An arginine on a loop of the PpiC domain of the chaperone SurA from Albidiferax ferrireducens marked the binding site, forming salt bridges with both chains of the starting antibody Fv. All structures and binding effects described here came from computation rather than experiment.

Target sequence: VTQSRARHILLRVSPQLTESAARDKLNEFKKRVAAGQADFAALARDHSQDGSAAQGGDLGWANPGMFVPEFEAVMNSLTPGQISEPLVSRFGVHLIQLME

Starting Fv, numbered sequentially along each chain: VH: DVQLQESGPSLVKPSQTLSLTCSVTGDSFFRGDWSWIRKFPGNRLEYMGYVYIPYGEDYNPSLKSRISITRDTSKNQYYLDLNSVTTEDTATYYCANDNVLYWGQGTLVTVSA VL: DIVLTQSPATLSVTPGNSVSLSCRASQSVDRRLHWYQQKSHESPRLLIKYASTLASGIPSRFSGSGSGTDFTLSINSVETEDFGMYFCQQEYYMVPTFGGGTKLEIK

Co-folded model of the target and the binder:
């Protein structure tokens, strides 16, 4: 059984931020991080609407089955350091980075 | 099957902290979010907040200054603390698992001097 | 907050007849609308998720339809065990909200 450590940025869908706008915003964050122009943890602290925001989006170590299925599927498709495409879940839109 | 059971006091005085425990039994009970919901007299339901394992937790903004939801995975429990209660917090409190789609039986908590 | 308005507040029906319950959202919630049943002295039970998907173990006489702002729960050939309260709930916005409920009672 392999544990994964991940972090994420969650943007909630609202009348002021549609699902498509949230995807666009997260893609912009992804581009800036990939280019070395932004820090993922800082973006999470500034923008994420999840309780992990204060810890830079860090979700810690998790056993298989601890995440919701759609999140876990994306996380399992990543290699360490890789940032996902934006993912829609019942909680909003996520940008996921696998740490280890 | 996942089974949820609320426990805690049925009477709390104003200004005190309401503390409830949800005990979880059954298969795969750590998946998804674990939430607290309350039903006021008059049948109005209010979603209070959730904890994801391991995502963390988040809360209804109307309660954010006085609510805490925490978990203890070694005991298969999660907890509600609601500070500074008033008589308007009198309600039946439920724990629920959205991904498993089960609710506990509910526990009536009366806030009265 | 997204307000969910359920109508009618009370619906009286003879067992064997069919009924429809309405839930209207103040803003679009896409298809992220769920229906729950709560019988007297019991906890709520999920009936329909995502507007139209029947939850596990729920009889096929229950069905849901709608998207956006207008949603309907239908019960074909109501049985005596179906009497109780019905609530809709949206989860499109993460402060989920519930409707005020419809009481289904024997005529």
């Amino acid at each position: 059984v392999t544990q994964s450590r991940a972090r994420h940025i969650l943007l909630r869908v609202s009348p002021q931020l549609t699902e498509s706008a949230a995807r666009d915003k997260l893609n912009e964050f992804k581009k800036r991080v990939a280019a070395g122009q932004a820090d993922f943890a800082a973006l999470a602290r500034d923008h994420s609407q999840d309780g992990s925001a204060a810890q830079g989006g860090d979700l810690g170590w998790a056993n298989p089955g601890m995440f919701v299925p759609e999140f876990e599927a994306v996380m399992n498709s990543l290699t360490p350091g890789q940032i996902s495409e934006p993912l829609v879940s019942r909680f909003g839109v996520h940008l996921i980075q696998l740490m280890e | 099957d996942v089974q949820l059971q609320e426990s805690g006091p049925s009477l709390v005085k104003p200004s005190q902290t309401l503390s409830l425990t949800c005990s979880v039994t059954g298969d795969s009970f750590f998946r998804g979010d674990w939430s607290w919901i309350r039903k006021f007299p008059g049948n109005r339901l209010e979603y209070m907040g959730y904890v994801y394992i391991p995502y963390g937790e988040d809360y209804n903004p109307s309660l954010k200054s006085r609510i805490s939801i925490t978990r203890d995975t070694s005991k298969n429990q999660y907890y509600l603390d609601l500070n500074s209660v008033t008589t308007e917090d009198t309600a039946t409190y439920y724990c629920a698992n959205d991904n498993v789609l089960y609710w506990g039986q509910g526990t009536l908590v009366t806030v009265s001097a | 907050d997204i307000v969910l308005t359920q109508s009618p507040a009370t619906l009286s029906v003879t067992p064997g007849n069919s009924v429809s319950l309405s839930c209207r959202a103040s803003q679009s919630v896409d298809r992220r609308l769920h229906w729950y049943q709560q019988k007297s002295h019991e906890s709520p039970r999920l009936l329909i998720k995502y507007a139209s998907t029947l939850a596990s173990g729920i009889p096929s006489r229950f069905s849901g339809s709608g998207s956006g702002t207008d949603f309907t729960l239908s019960i074909n050939s109501v049985e005596t065990e179906d009497f109780g309260m019905y609530f809709c709930q949206q989860e499109y916005y993460m402060v989920p909200t519930f409707g005020g409920g419809t009481k289904l009672e024997i005529k």

That arginine, target Arg90, paired with heavy Asp33 and light Glu91. Heavy CDR-H2 lay against target Leu59, Met66, Phe67 and Phe91, while light CDR-L3 covered target Arg12 to Pro15.

## Step 1: Heavy 52 and 54

Heavy Tyr52→Leu + Pro54→Phe was predicted to be tolerated, without displacing the parent sequence. The tyrosine had rested on target Phe91 and the proline on target Met66 and Phe67. Their hydrophobic replacements could not be placed reliably.

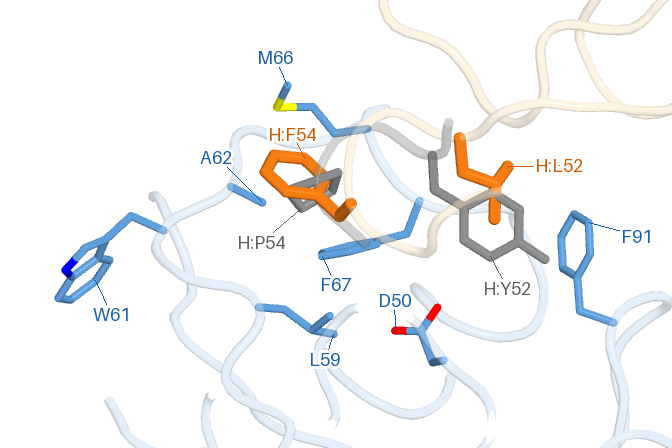
Heavy Tyr52→Leu + Pro54→Phe near target Met66, Phe67 and Phe91, with old side chains gray, new ones orange and target residues blue. In every panel, a dashed line is a polar contact in that particular model; the discussion ignores those that don't recur across predictions.

## Step 2: Heavy 32 and 58

Heavy Gly32→Leu + Asp58→Trp scored below the parent sequence. The glycine had grazed target Met66 and Val68, and the aspartate had paired with target Arg12. Losing that salt bridge may have contributed, though the new pose was uncertain.

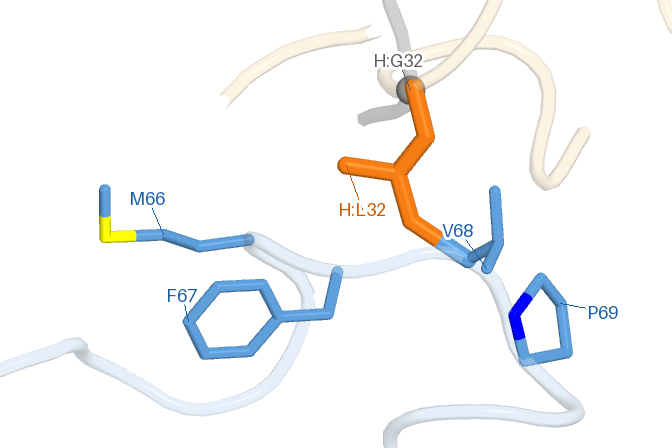
Heavy Gly32→Leu beside target Met66 and Val68.

## Step 3: Alanine and glutamate

Heavy Gly32→Ala + Asp58→Glu was also a predicted loss. Glutamate retained the negative charge that had suited target Arg12, so charge alone seemed insufficient. No dependable structure showed whether its extra length or the alanine's methyl group mattered.

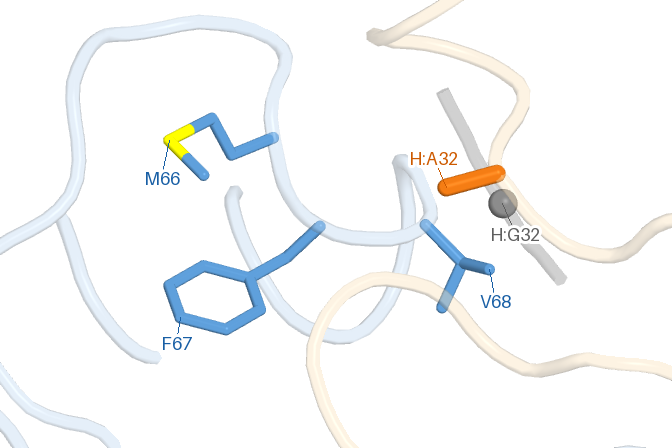
Heavy Gly32→Ala beside target Met66, Phe67 and Val68.

## Step 4: Both chains

Heavy Gly32→Asn + heavy Tyr55→His + light Tyr93→Trp was computed to be unfavorable. The heavy tyrosine had contacted target Leu59, and the light one target Val13, Ser14 and Pro15. With the new arrangement unresolved, the cause remained open.

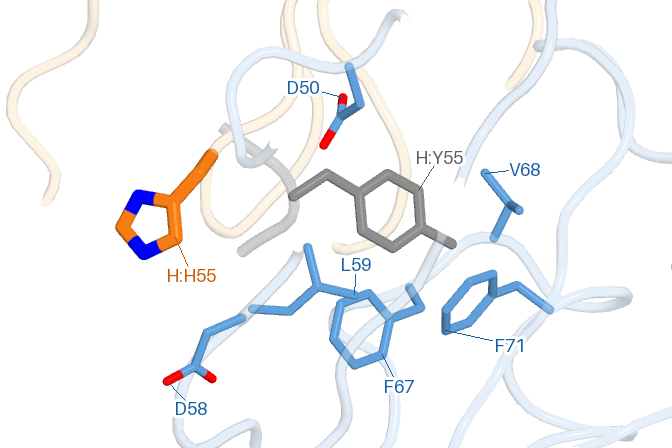
Heavy Tyr55→His near target Asp50 and Leu59.

## Step 5: Heavy 30, 52 and 101

Heavy Phe30→Ile + Tyr52→Phe + Leu101→Ala was predicted to be advantageous and became the parent sequence. Heavy Phe52 kept target Phe91 and also reached target Phe67, Val68 and Phe71, a nonpolar cluster that plausibly suited a ring without a hydroxyl. Heavy position 30 stayed peripheral, heavy 101 remained out of steady contact, and heavy Arg31 left target Gly65. No mutation's contribution was isolated.

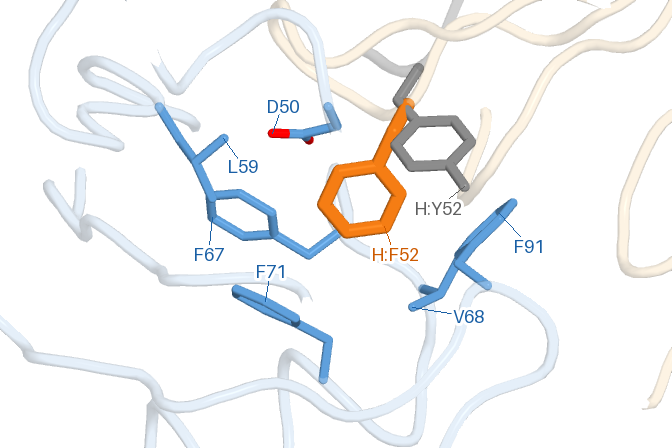
Heavy Tyr52→Phe among target Phe67, Val68, Phe71 and Phe91.

## Step 6: Across the heavy loops

Heavy Gly32→Tyr + Glu57→Asn + Asp58→Tyr + Asp98→Gln scored about level with the parent sequence and was not kept. Heavy Tyr32 met target Pro69, replacing a backbone hydrogen bond to target Met66. Heavy Asn57 hydrogen-bonded to target Asp50 and Gly51, and heavy Gln98 settled against target Arg90. Heavy Tyr58 still touched target Arg12 but could form no salt bridge, so gains and losses may have cancelled.

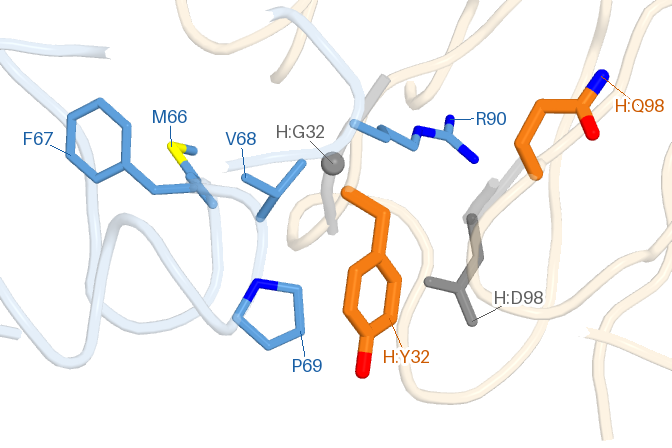
Heavy Gly32→Tyr + Asp98→Gln with target Met66, Pro69 and Arg90.

## Step 7: Heavy 32 and CDR-L3

Heavy Gly32→Tyr + light Glu91→Asp + light Tyr92→Leu + light Tyr93→Asn gave a large predicted loss. The original light residues had lain against target Arg90 and Val13 to Pro15. Shorter side chains might have fallen out of reach, but no reliable pose confirmed this.

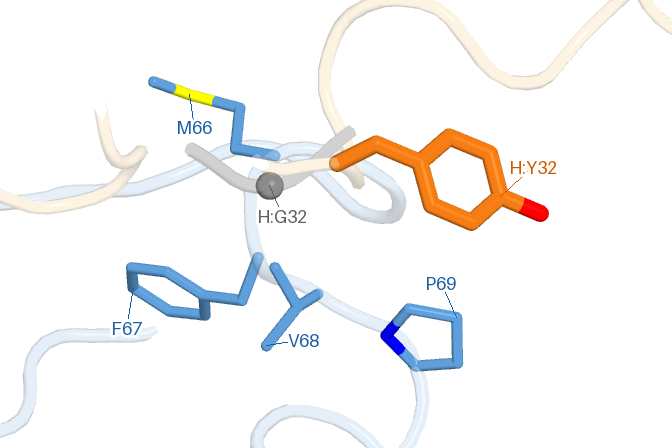
Heavy Gly32→Tyr near target Met66 and Pro69.

## Step 8: Heavy 32 and the light loops

Heavy Gly32→Tyr + light Gln27→Val + light Tyr92→Phe + light Tyr93→Met was predicted to be damaging. The glycine's backbone bond to target Met66 and the light chain's contacts around target Pro15 were at stake, but the model left their fate unclear.

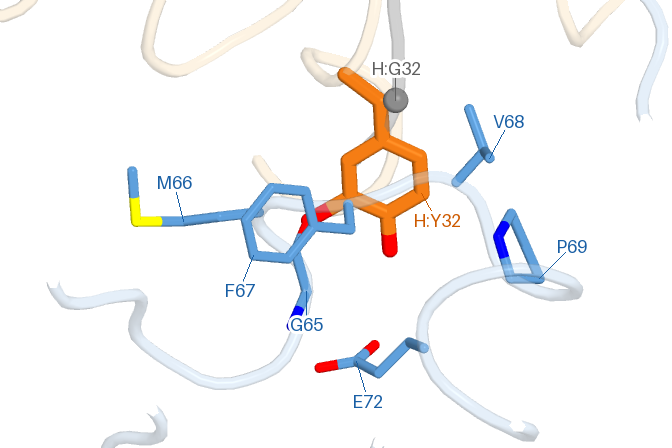
Heavy Gly32→Tyr near target Met66, Pro69 and Glu72.

## Step 9: Heavy 53 and 55

Heavy Ile53→Leu + Tyr55→Arg brought a predicted gain and was carried forward. Whereas isoleucine had touched target Met66, leucine reached target Leu59, Phe67 and Phe71, perhaps because branching farther from the backbone fitted this hydrophobic patch. The arginine replaced a marginal contact with packing against target Leu59 and hydrogen bonds to the backbone of target Ser52 and Asp58.

Neighboring contacts shifted too. Heavy Phe52 gave up target Phe67 and Phe71 but gained a backbone hydrogen bond with target Val68, while heavy Pro54 reached target Ala62 and heavy Arg71 bonded to the backbone of target Met66.

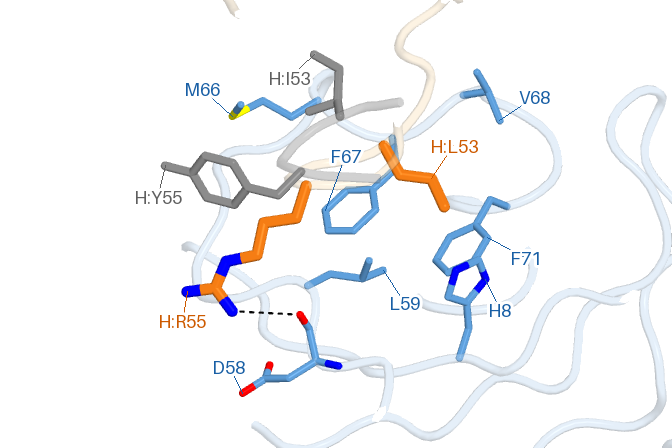
Heavy Ile53→Leu + Tyr55→Arg with target Asp58, Leu59, Phe67 and Phe71.

## Step 10: Heavy 50 and light 30

Heavy Tyr50→His + light Asp30→Ser scored above the parent sequence and replaced it. Histidine leaned on target Phe91 as tyrosine had, and neither light residue engaged the target steadily. The contacts did not explain the gain.

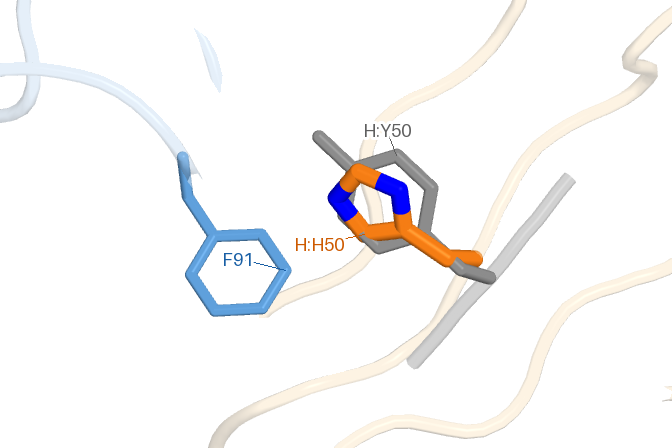
Heavy Tyr50→His beside target Phe91.

## Step 11: Heavy 56 and CDR-L3

Heavy Gly56→Ala + light Tyr92→Leu + light Tyr93→Arg was computed to be strongly unfavorable. Light Tyr93 had covered target Val13 to Pro15, whereas the other residues made only glancing contacts. The variant yielded no trustworthy pose to interpret.

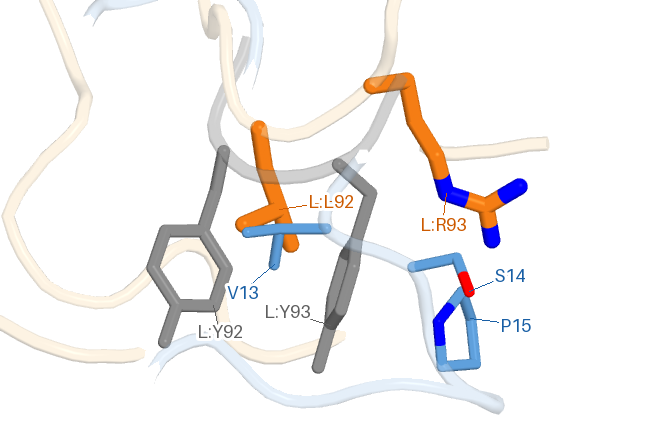
Light Tyr92→Leu + Tyr93→Arg near target Val13, Ser14 and Pro15.

## Step 12: Heavy 56, 57 and CDR-L3

Heavy Gly56→Ala + heavy Glu57→Thr + light Tyr92→Leu + light Tyr93→Arg was computed to be favorable and became the parent sequence. Only the threonine distinguished it from step 11, so that mutation made the difference in this background.

The contacts offered no reason. Heavy position 57 lost its backbone bond to target Gly51, the light chain largely withdrew from target Val13 to Pro15, and heavy Phe52 lost packing against target Val68 and His94. Conceivably, removing a negative charge near target Asp50 eased repulsion.

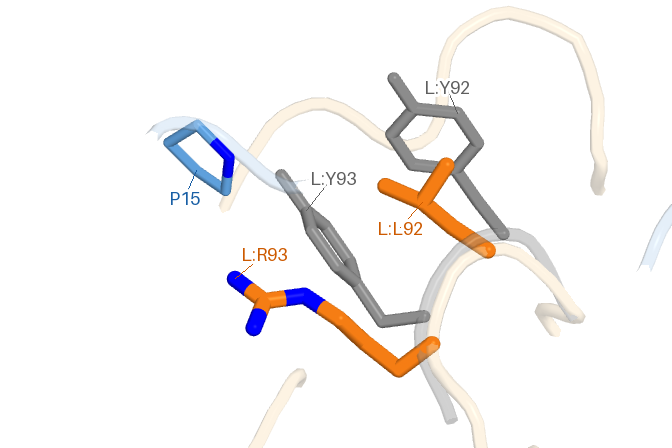
Light Tyr92→Leu + Tyr93→Arg near target Pro15, with the old binder laid onto the new pose.

## Step 13: Heavy 32, 52 and 54

Heavy Gly32→Leu + Phe52→Ile + Pro54→Trp scored far below the parent sequence. The phenylalanine had contacted target Leu10 and Phe91, and the proline had nestled among target Leu59, Ala62, Met66 and Phe67. Losing the former's ring or crowding the latter's site may have disturbed the fit, though the resulting geometry was uncertain.

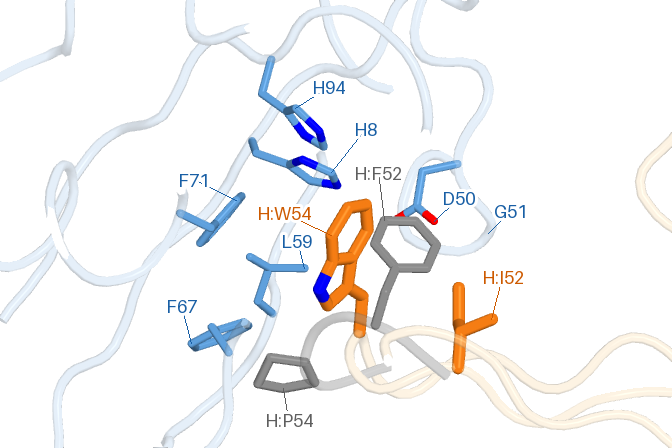
Heavy Phe52→Ile + Pro54→Trp near target Leu59, Phe67 and Phe71.

## Step 14: Heavy 52, 53 and 55

Heavy Phe52→Trp + Leu53→Gly + Arg55→Asp was predicted to be severely damaging. No reliable pose emerged, but glycine removed the side chain that had met target Leu59, Phe67 and Phe71, and aspartate may have been repelled by target Asp58.

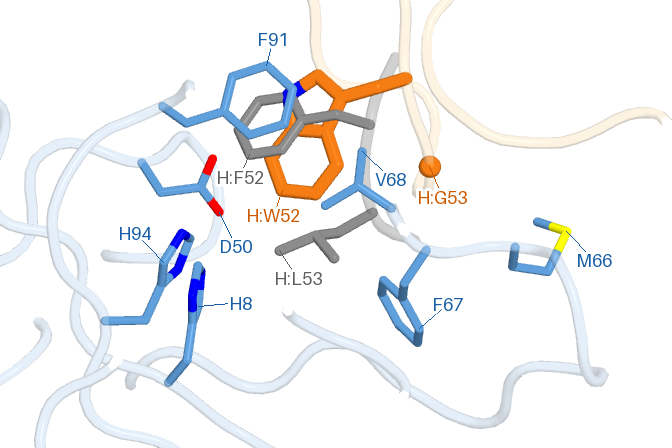
Heavy Phe52→Trp + Leu53→Gly near target Met66, Phe67 and Phe91.

## Step 15: Heavy 32, 52 and 58

Heavy Gly32→Asn + Phe52→Tyr + Asp58→Glu produced another large predicted loss. The restored hydroxyl may have suited target Leu10 and Phe91 poorly, and the longer acid may have strained the bridge to target Arg12. The model was too uncertain to test either idea or the asparagine's role.

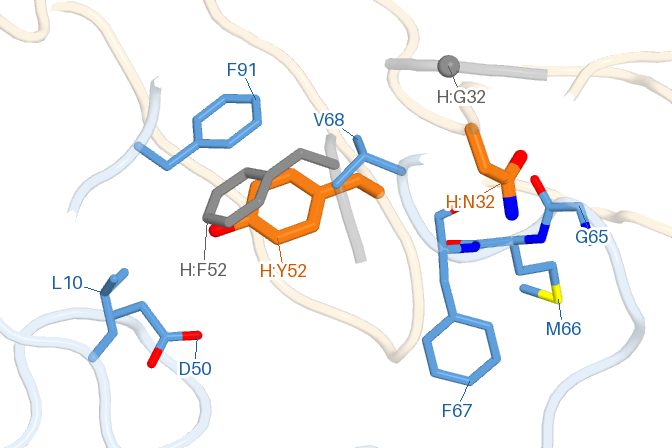
Heavy Gly32→Asn + Phe52→Tyr near target Leu10, Val68 and Phe91, with the variant laid onto the earlier design's pose.

## Step 16: Heavy 52 and 53

Heavy Phe52→Trp + Leu53→Gly scored far below the parent sequence, even without the aspartate of step 14. Tryptophan spread across target His8, Phe67, Val68, Phe71, Phe91 and His94, but glycine only brushed target Met66 and Phe67. Heavy Pro54 lost target Leu59, and heavy Asn99 its hydrogen bond to target Arg90. New salt bridges, from heavy Arg55 to target Asp58 and heavy Asp98 to target Arg90, apparently could not compensate.

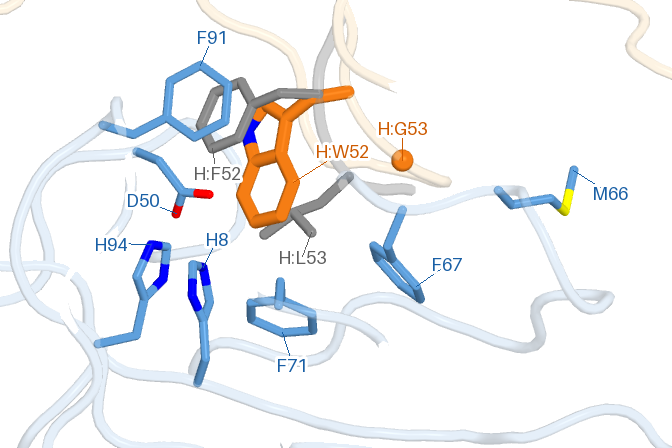
Heavy Phe52→Trp + Leu53→Gly among target His8, Phe67, Phe71 and Phe91.

## The resulting interface

The best design came from step 12, combining its mutations with those of steps 5, 9 and 10 for a large predicted gain over the start, with a confidently modelled interface.

Final Fv: VH: DVQLQESGPSLVKPSQTLSLTCSVTGDSFIRGDWSWIRKFPGNRLEYMGHVFLPRATDYNPSLKSRISITRDTSKNQYYLDLNSVTTEDTATYYCANDNVAYWGQGTLVTVSA VL: DIVLTQSPATLSVTPGNSVSLSCRASQSVSRRLHWYQQKSHESPRLLIKYASTLASGIPSRFSGSGSGTDFTLSINSVETEDFGMYFCQQELRMVPTFGGGTKLEIK

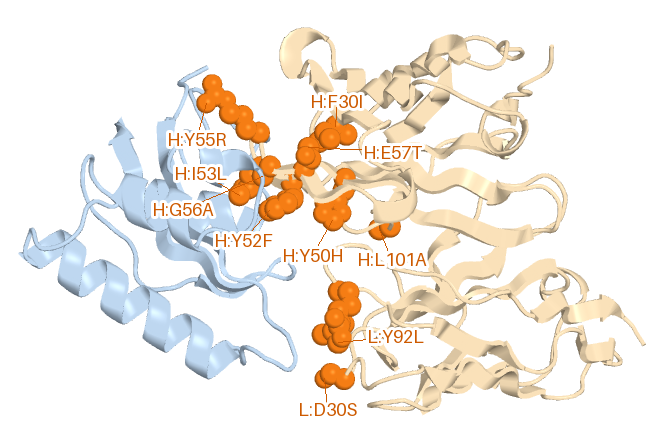
The whole final complex, with the target pale blue, the binder pale orange and side chains that differ from the start as orange spheres.

The predictions favored a hydrophobic CDR-H2: phenylalanine at heavy 52 against target Leu10 and Phe91, leucine at heavy 53 against target Leu59, Phe67 and Phe71, and compact heavy Pro54 beside them. Heavy His50 and Arg55 flanked this core, and threonine was preferred to glutamate at heavy 57 in the one direct comparison. Acidic side chains met the target's arginines, heavy Asp33 and light Glu91 at Arg90 and heavy Asp58 at Arg12, whereas the light tyrosines at 92 and 93 were replaceable in one setting.

Although mutations were tested in groups, the predictions argued against removing the heavy Leu53 side chain while enlarging its neighbor, or otherwise replacing heavy Phe52. They also favored leaving heavy Gly32 and Asp58 alone, since no variant altering either scored above its parent sequence.